# Reading a Nanobody Interface, One Mutation at a Time

## The target and its site

The target is a bacterial uracil-DNA glycosylase-like domain-containing protein, and the chain used here may be only one domain of it. Enzymes of the uracil-DNA glycosylase family remove uracil from DNA.

Target sequence: MKNANVMWVGLSAKKAINAEICAPLHIDTNTGKLVAEIEARCRHASFYKTNLVKFPPLDSKGKLRYPTPEECVLCYPELQVEIQTVNPRVVLLLGNKTATFVLRQIGLQMPKLSYRYRSFEYGGKWYVPIQHPSYIMVYKRKEKNRYVQAVKAVIERLVS

The binder is a nanobody of 124 residues, numbered sequentially along the chain shown rather than by an antibody scheme.

Starting nanobody: QVQLVESGGGLVQAGDSLRLACAASGITVSTYSMGWFRQAPGKEREYIARILAIGSYTYYADSVKGRYTISRDNAKNTAYLQMNSLKPEDTANYYCAASKLPTANDLEELYNYWGQGTQVTVSS

Computed backbone of the complex, before any changes:
């Protein structure tokens, strides 16, 4: 039985080695390291990590691409079961594509992101779109500490 | 009527290999995500591995990664778990499970059908 009060939801699996999928937000990635830093600073929170799309979407050359809307729809029922079973208080939606899709499924619109995160209550849970950690590390490195503090703050406010 | 029947369990020594089979009827193994779970005495059932309906991608629990391989044979409608370098802590009842979802996860709740289990005992 897996229980956690905070769920991280990324967009898709990123790679497979001999058909074996790598774990979401793995510590060996820059994204996973930033997530681990945030998690280490949060008190009274426990974490579950997943993706909307459970396989790596590849183009005809075998390179990672964005998932199609159809692939998101195909995988969404599994995400719904994960959310129900894990029963988190807070669902962090990582990046624009993930958040736009999931919020639409529950009748909501993706807001413009800042470091004051909007939170949406649905079915007794808080859905919170935030920037994907990889976006911060690639494009907003000077703002990393601000991002860490903002995400920590919203987690701690909503889990209590 | 859906049935999953595990076989291939038994008593082996540490370092041995063993191959479990899960023969399915009432479903087509190639269109379901197949998973293996185990339960040691006095412990909760734990996820081991799964093979997705989509793309036959595989996932493994950290405790078995590198030692176990999940596969399937569509012609025989059977899923397999190859277990190498067995340790006494691998002693458990092993369950096959099938999910209607094409990308099932490591959560038991995602699996619709379950076998009755096959016992694996690894002596030192």
């Amino acid at each position: 039985m897996k229980n956690a009060n905070v769920m991280w939801v990324g967009l898709s699996a990123k790679k497979a080695i001999n058909a074996e999928i790598c774990a979401p937000l793995h510590i060996d990635t820059n994204t996973g390291k930033l997530v681990a830093e945030i998690e280490a600073r949060c008190r009274h929170a426990s974490f579950y990590k997943t993706n909307l799309v459970k396989f790596p979407p590849l183009d005809s050359k075998g390179k990672l691409r964005y998932p199609t809307p159809e692939e998101c729809v195909l995988c969404y029922p599994e995400l719904q079961v994960e959310i129900q079973t894990v029963n988190p208080r807070v669902v962090l939606l990582l990046g624009n594509k993930t958040a736009t899709f999931v919020l639409r499924q529950i009748g909501l619109q993706m807001p413009k992101l800042s470091y004051r995160y909007r939170s949406f209550e649905y079915g007794g849970k808080w859905y919170v779109p935030i920037q994907h950690p990889s976006y911060i590390m690639v494009y907003k490195r000077k703002e990393k500490n601000r991002y860490v503090q903002a995400v920590k703050a919203v987690i701690e406010r909503l889990v209590s | 009527q859906v049935q999953l029947v595990e076989s291939g369990g038994g008593l082996v020594q540490a370092g041995d290999s063993l191959r479990l089979a899960c023969a399915a009827s009432g479903i087509t193994v190639s269109t379901y995500s197949m998973g293996w779970f185990r339960q040691a005495p006095g412990k909760e059932r734990e996820y081991i591995a799964r093979i997705l309906a989509i793309g036959s991608y595989t996932y493994y629990a950290d405790s078995v990664k590198g030692r176990y391989t999940i596969s399937r044979d569509n012609a025989k409608n059977t899923a397999y778990l190859q277990m190498n370098s067995l340790k006494p802590e691998d002693t458990a009842n092993y369950y096959c499970a099938a999910s209607k979802l094409p990308t099932a996860n490591d959560l038991e709740e995602l699996y619709n059908y379950w076998g009755q289990g096959t016992q694996v005992t690894v002596s030192s």

The site on the target combines several surfaces. One is helical: Leu74, Pro77, Glu78, Val81, Glu82, Thr85 and Val86. Another is made of loops, including Lys2, Ala16, Ala19, Ile21, Lys54, Phe55 and Pro56. Tyr48 sits on a strand. The site is therefore largely nonpolar, with acidic spots at Glu78 and Glu82 and basic ones at Lys2 and Lys54.

The nanobody meets it with two loops. CDR2 lies mostly over the target's loops, while CDR3 runs along the helical residues. Each variant below is compared with the parent, meaning the best design so far. Everything here, structures and outcomes alike, comes from computer prediction judged at the binding interface; nothing has been measured.

## Positions 104 and 57

Ala104 is a CDR3 residue whose backbone hydrogen-bonds to the target's Glu78. The mutation A104R keeps the backbone but adds a long, positively charged side chain. If A104R were adopted, would it be worth keeping for binding purposes?

No, predicted binding declines with it, and the parent stays as it was. The model does not settle on a dependable position for Arg104, so its new contacts can't be read. A positive charge near Glu78 might sound attractive, but the bulk of arginine is probably too much for this spot.

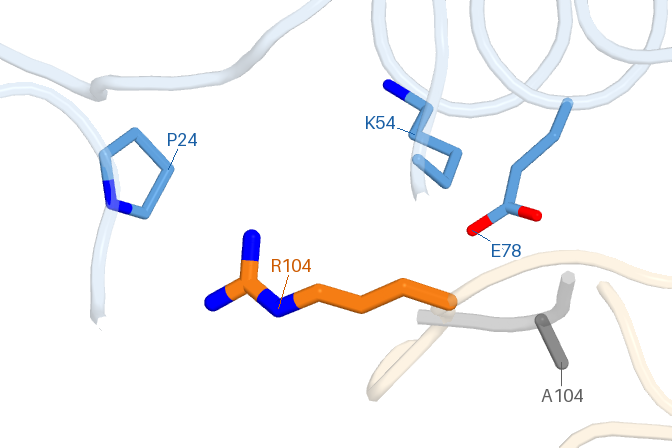
Close-up of A104R, with the old side chain in gray, the new one in orange and the target's Pro24, Lys54 and Glu78 in blue. Throughout, dashed lines are the polar contacts of just the one model drawn; the text follows the consensus of the predictions, so the two can differ.

Tyr57, in CDR2, lies against five target residues: Ala16, Ala19, Ile21, Phe55 and Pro56. Y57G removes the whole side chain. True or false: relative to the parent, Y57G would favor binding to the target.

False; it is predicted to disfavor binding, and the parent is kept. Gly57 has no reliably placed contacts in the model. The likely reason is simple: glycine has no side chain with which to cover this nonpolar patch.

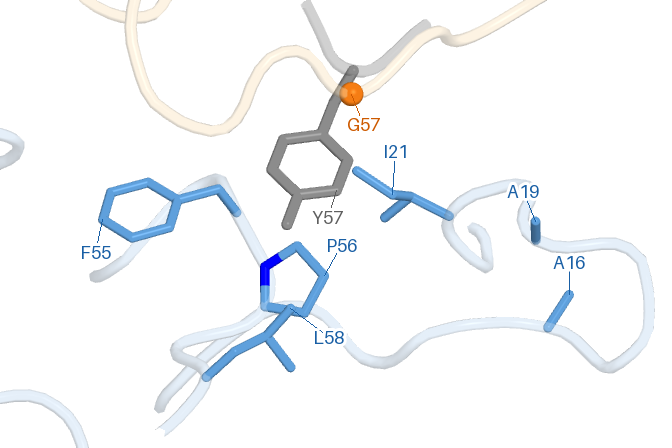
Close-up of Y57G with the target's Ala16, Ala19, Ile21, Phe55, Pro56 and Leu58.

## Position 103 in CDR3

Thr103 does two jobs in the parent. It rests against the target's Lys54 and Phe55, and it hydrogen-bonds to Glu78. T103N swaps it for another polar residue, slightly larger and without threonine's methyl group. Does T103N cost us anything in binding to the target?

Yes, some binding is lost, according to the prediction, and the parent is unchanged. Asn103 can't be placed with confidence. Asparagine can still hydrogen-bond, so the loss may reflect its poorer fit beside Phe55, where threonine offers a nonpolar methyl.

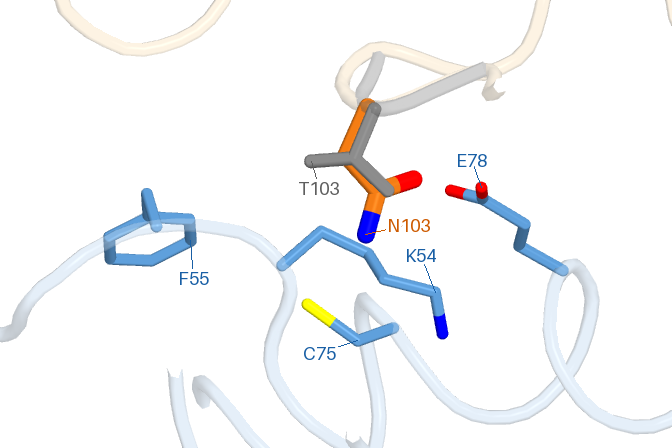
Close-up of T103N with the target's Lys54, Phe55, Cys75 and Glu78.

The same threonine, with the same contacts to Lys54, Phe55 and Glu78, can also be replaced by something much bigger. T103Y brings in an aromatic ring with a hydroxyl at its end. Is T103Y an upgrade over the parent for binding?

No, it's a predicted downgrade, and Thr103 remains. Again the model gives no trustworthy position for the new side chain. Tyrosine has both a hydroxyl and nonpolar surface, so size is the likelier problem.

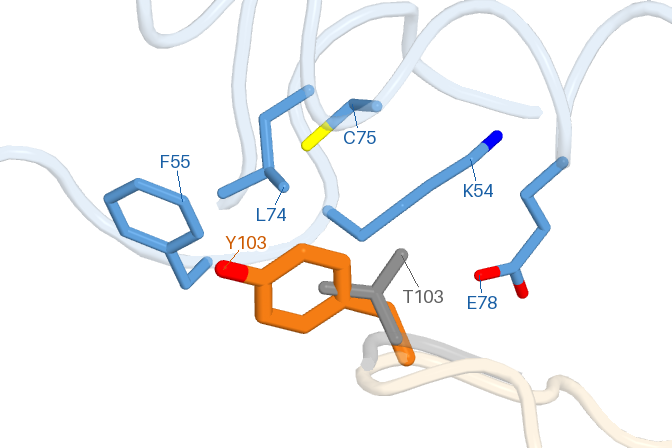
Close-up of T103Y with the target's Lys54, Phe55, Leu74, Cys75 and Glu78.

## Ile54 and Leu107

Ile54 is a CDR2 residue that sits against two nonpolar target residues, Phe55 and Leu74. I54T keeps a branched side chain but makes it smaller and more polar. If I54T were adopted, would it be worth keeping for binding purposes?

No, binding is expected to decline with it, and the parent carries on. Thr54's own contacts are left uncertain. A plausible reading is that threonine gives up nonpolar surface where the target offers little else to bind.

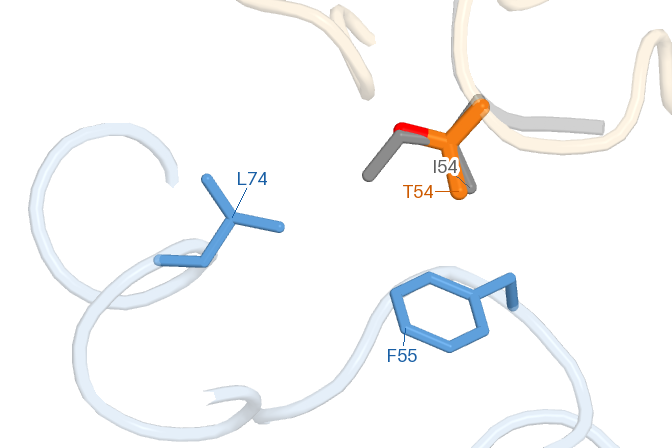
Close-up of I54T with the target's Phe55 and Leu74.

Leu107, in CDR3, touches the target's Lys2, Glu82 and Thr85. L107K replaces a nonpolar side chain with a long, positively charged one, in a neighborhood that holds both a basic and an acidic residue. True or false: relative to the parent, L107K would favor binding to the target.

False; it would disfavor binding, by the model's estimate, and Leu107 stays. No firm contacts can be assigned to Lys107. Glu82 could in principle welcome the charge, so the loss is perhaps better explained by the like charge of Lys2 and the missing nonpolar contact.

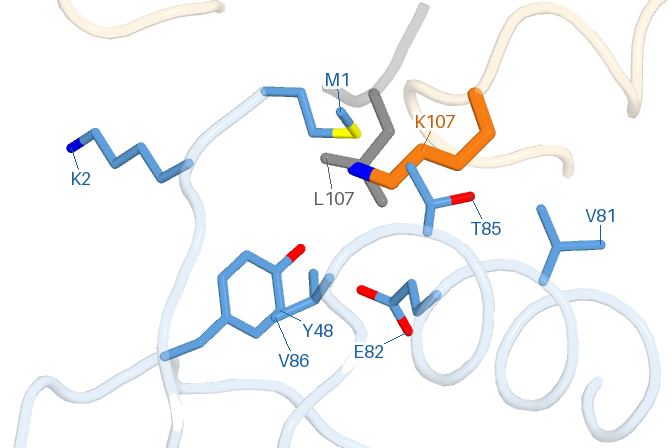
Close-up of L107K with the target's Met1, Lys2, Tyr48, Val81, Glu82, Thr85 and Val86.

## CDR2: Tyr57 and Ile54

Tyr57 still lies against Ala16, Ala19, Ile21, Phe55 and Pro56. Y57F keeps the ring and drops only the hydroxyl, which makes it a neat test of whether that group matters. Does Y57F cost us anything in binding to the target?

No real cost; predicted binding holds at about the same level, though the parent is retained. Phe57 keeps Ile21, Phe55 and Pro56, gains Leu58, and lets go of Ala16 and Ala19. Elsewhere, the binder's Asn105 loses a hydrogen bond to Tyr48. The hydroxyl seems dispensable, presumably because the ring supplies most of what this nonpolar patch uses.

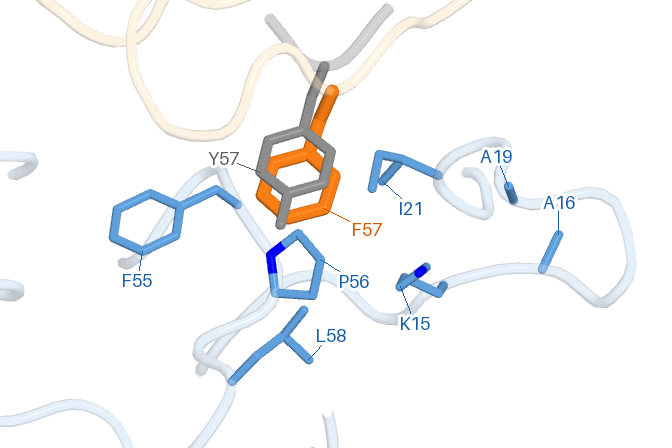
Close-up of Y57F with the target's Lys15, Ala16, Ala19, Ile21, Phe55, Pro56 and Leu58.

Y57W goes the other way, replacing the same tyrosine, and its five contacts, with the largest aromatic side chain. Is Y57W an upgrade over the parent for binding?

No, it's a sideways move in the predictions, so Tyr57 is kept. Trp57 touches Ile21, Phe55, Pro56 and Leu58, the same set as phenylalanine. Around it, the binder's Thr58 loses its hydrogen bond to the backbone of Ala19 and a backbone pairing with Ile21, while Asn105 trades a hydrogen bond to Tyr48 for one to Glu78. A large aromatic ring appears to suit this place even when its exact shape varies.

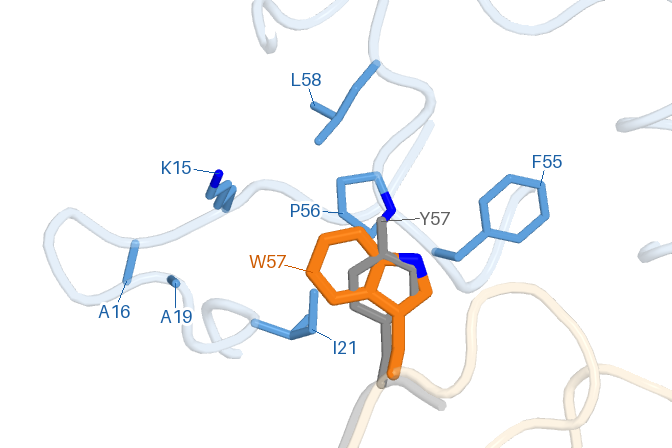
Close-up of Y57W with the target's Lys15, Ala16, Ala19, Ile21, Phe55, Pro56 and Leu58.

Next, Y57N exchanges the ring and its contacts with Ala16, Ala19, Ile21, Phe55 and Pro56 for a short, polar amide. If Y57N were adopted, would it be worth keeping for binding purposes?

No, the predicted binding declines, and the parent stands. Asn57 has no well-defined position. A small polar group is likely a poor substitute for a ring among these mainly nonpolar neighbors.

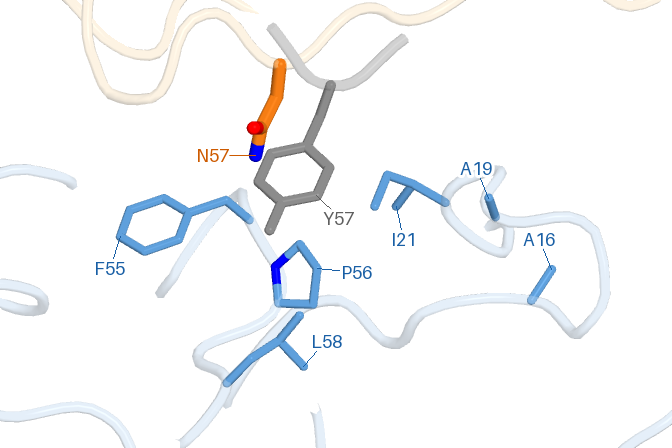
Close-up of Y57N with the target's Ala16, Ala19, Ile21, Phe55, Pro56 and Leu58.

Histidine is a subtler test, since it has a ring too, but a smaller and more polar one. Y57H puts it where Tyr57 covers those same five target residues. True or false: relative to the parent, Y57H would favor binding to the target.

False; it is modelled as disfavoring binding, and Tyr57 remains. His57's contacts are not resolved with any certainty. Being aromatic is apparently not enough; the ring probably has to be large and mostly nonpolar as well.

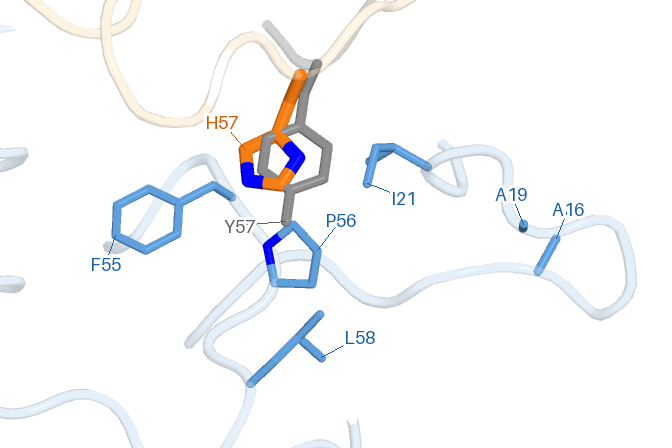
Close-up of Y57H with the target's Ala16, Ala19, Ile21, Phe55, Pro56 and Leu58.

Back at Ile54, which rests on Phe55 and Leu74, I54K introduces a long, charged side chain. Does I54K cost us anything in binding to the target?

Yes, binding is lost in the prediction, and the parent keeps its isoleucine. Lys54 of the binder (not to be confused with the target's own Lys54) has no settled placement. Its charge likely finds no partner in Phe55 or Leu74, and the target's nearby lysine would not help.

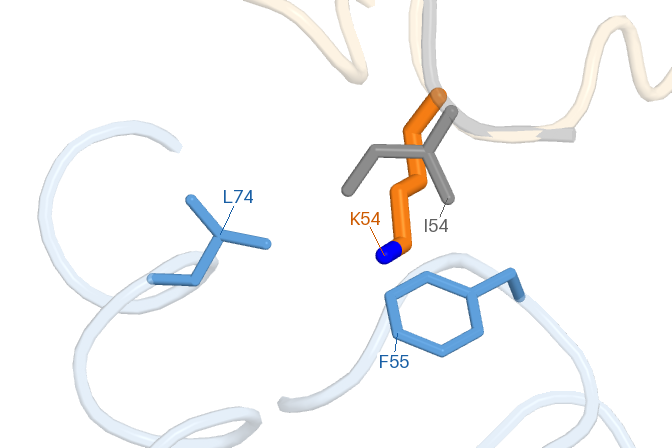
Close-up of I54K with the target's Phe55 and Leu74.

## CDR3, from position 101 to 105

Ala104 contributes a backbone hydrogen bond to Glu78. A104S adds just a hydroxyl, a far smaller change than arginine. Is A104S an upgrade over the parent for binding?

Yes, it's a predicted upgrade, and the variant carrying Ser104 becomes the new parent. The backbone bond to Glu78 survives, and the neighboring Asn105 gains a hydrogen bond to Glu78. On the other side of the ledger, Tyr57 loses Ala16 and Ala19, and Thr58 loses a backbone pairing with Ala19. With gains and losses mixed, the contacts don't fully explain the result, but a small polar side chain is at least compatible with this spot.

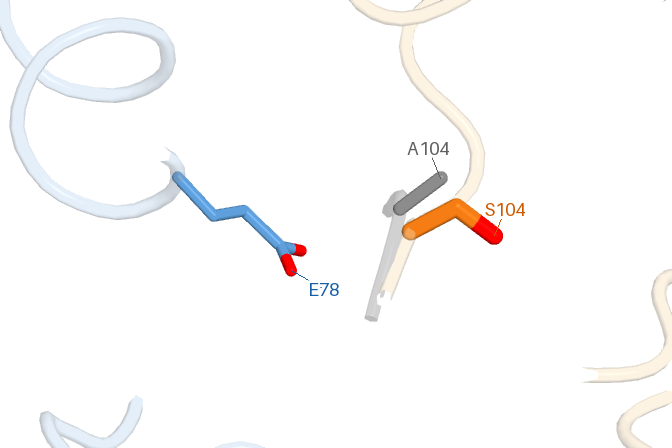
Close-up of A104S with the target's Glu78.

In this new parent, Asn105 is busy: it hydrogen-bonds to Glu78 through both backbone and side chain, hydrogen-bonds to Glu82, and lies against Glu78. N105D is nearly the same size but carries a negative charge. If N105D were adopted, would it be worth keeping for binding purposes?

No, binding is predicted to decline with it, and the Ser104 parent is unchanged. Asp105 isn't placed confidently. The likely culprit is repulsion, because a negative charge here faces two glutamates.

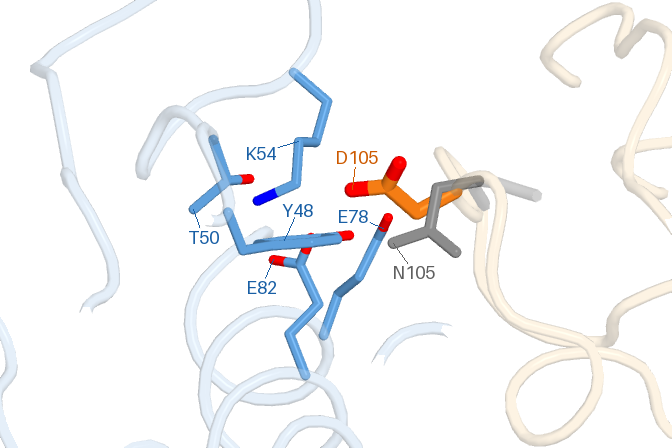
Close-up of N105D with the target's Tyr48, Thr50, Lys54, Glu78 and Glu82.

Ser104 keeps the backbone hydrogen bond to Glu78. S104N retains polarity but enlarges the side chain. True or false: relative to the parent, S104N would favor binding to the target.

False; it would disfavor binding, the model suggests, so Ser104 stays. Yet the backbone bond to Glu78 persists, Tyr57 regains Ala16 and Ala19, and Thr58 regains its backbone pairing with Ala19. The listed contacts therefore do not account for the loss. Asparagine's extra size is one possibility, in line with the result for arginine.

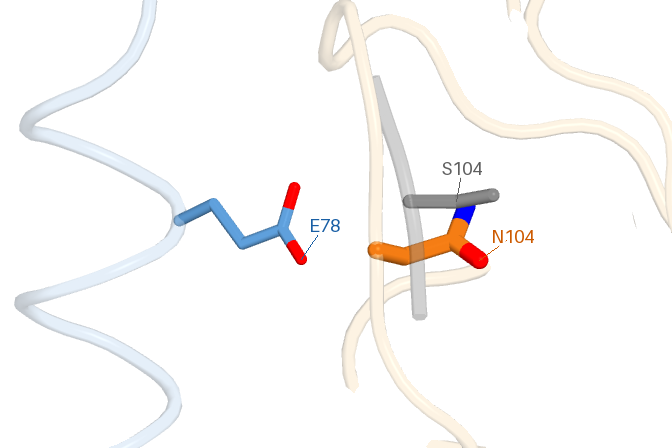
Close-up of S104N with the target's Glu78.

Leu101 sits near the start of this stretch, against the target's Pro77 and Glu78. L101F offers a broader, aromatic side chain. Does L101F cost us anything in binding to the target?

No, it is predicted to gain binding, and the parent now carries both Ser104 and Phe101. Phe101 keeps Pro77 and Glu78 and adds Val81. Tyr57 also recovers Ala16 and Ala19, and Thr58 its pairing with Ala19. Greater nonpolar contact with the helix is the probable benefit.

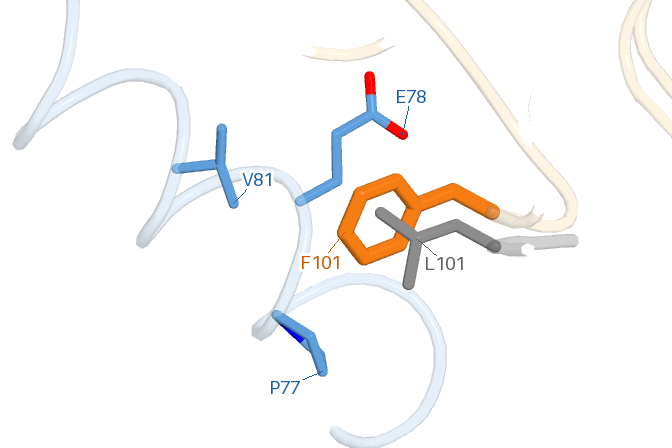
Close-up of L101F with the target's Pro77, Glu78 and Val81.

In this parent, Asn105 hydrogen-bonds to Glu82 and lies against it. N105G strips the side chain away entirely, contacts included. Is N105G an upgrade over the parent for binding?

Yes, and by a wide margin in the predictions; Gly105 joins Phe101 and Ser104 in the parent. Gly105 itself makes no steady contact with the target, while the neighboring Asp106 now rests against Tyr48. Perhaps glycine's small size and flexibility let the loop settle better, though the contacts alone don't explain so large a gain.

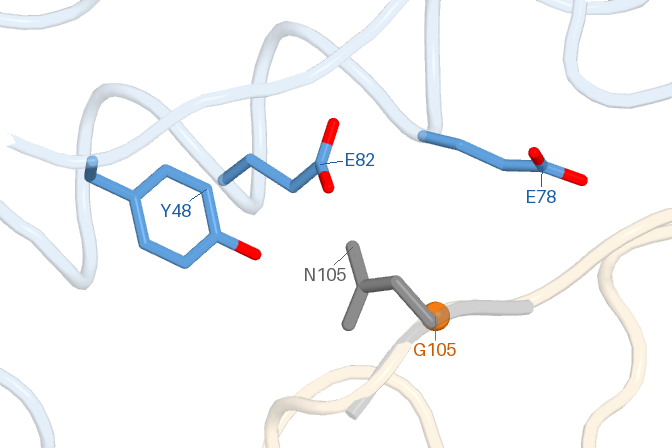
Close-up of N105G with the target's Tyr48, Glu78 and Glu82.

## Tyr57 beside Phe55 and Pro56

In the current parent, Tyr57 covers Ala16, Ala19, Ile21, Phe55 and Pro56. Y57D replaces the ring with a short, negatively charged side chain. If Y57D were adopted, would it be worth keeping for binding purposes?

No, predicted binding drops sharply, and the parent keeps Tyr57. Asp57 has no dependable pose. The mutation removes the ring and sets a charge against a largely nonpolar patch, which probably costs on both counts.

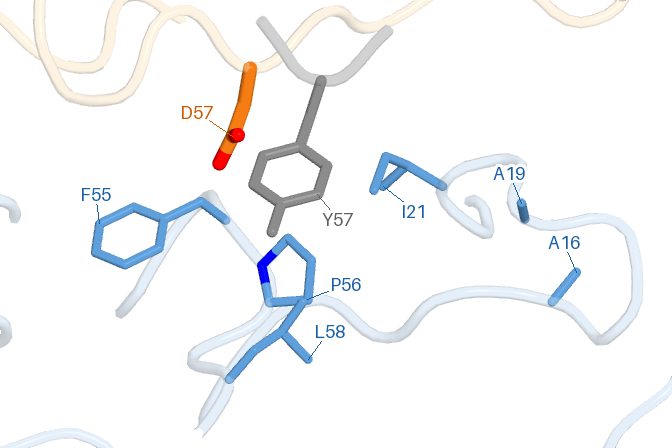
Close-up of Y57D with the target's Ala16, Ala19, Ile21, Phe55, Pro56 and Leu58.

## The whole interface, and what this target wants

The best design overall is the last parent, which carries L101F, A104S and N105G. It is predicted to bind far better than the starting nanobody, with a confidently modelled interface.

Final nanobody: QVQLVESGGGLVQAGDSLRLACAASGITVSTYSMGWFRQAPGKEREYIARILAIGSYTYYADSVKGRYTISRDNAKNTAYLQMNSLKPEDTANYYCAASKFPTSGDLEELYNYWGQGTQVTVSS

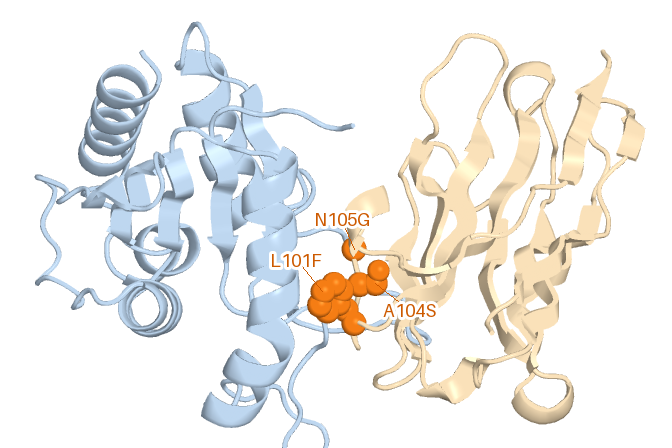
The whole final complex, with the target in pale blue, the binder in pale orange, and the side chains that differ from the start as orange spheres.

For this target, the predictions favor a large, mostly nonpolar aromatic at binder position 57. Tyrosine, phenylalanine and tryptophan perform about equally, while glycine, asparagine, histidine and aspartate all fall short. Position 54 seems to want a nonpolar side chain against Phe55; threonine and lysine both lose ground.

In CDR3, phenylalanine at 101 is favored over leucine, reaching Pro77, Glu78 and Val81. Threonine suits 103, where it meets Lys54, Phe55 and Glu78, and neither asparagine nor tyrosine replaces it well. Position 104 favors a small residue, serine above alanine, with its backbone bonded to Glu78; asparagine and arginine are worse. Leucine at 107 is preferred to lysine, the only alternative tried.

Position 105 carries the most surprising lesson: glycine outdoes asparagine, even though asparagine makes more contacts. Added negative charge is best avoided there, close to Glu78 and Glu82. Asp106 deserves a similar caution, since in the final model it hydrogen-bonds to Tyr48 but also sits near the like-charged Glu82. No variant tests that position, so whether it is a weakness remains open.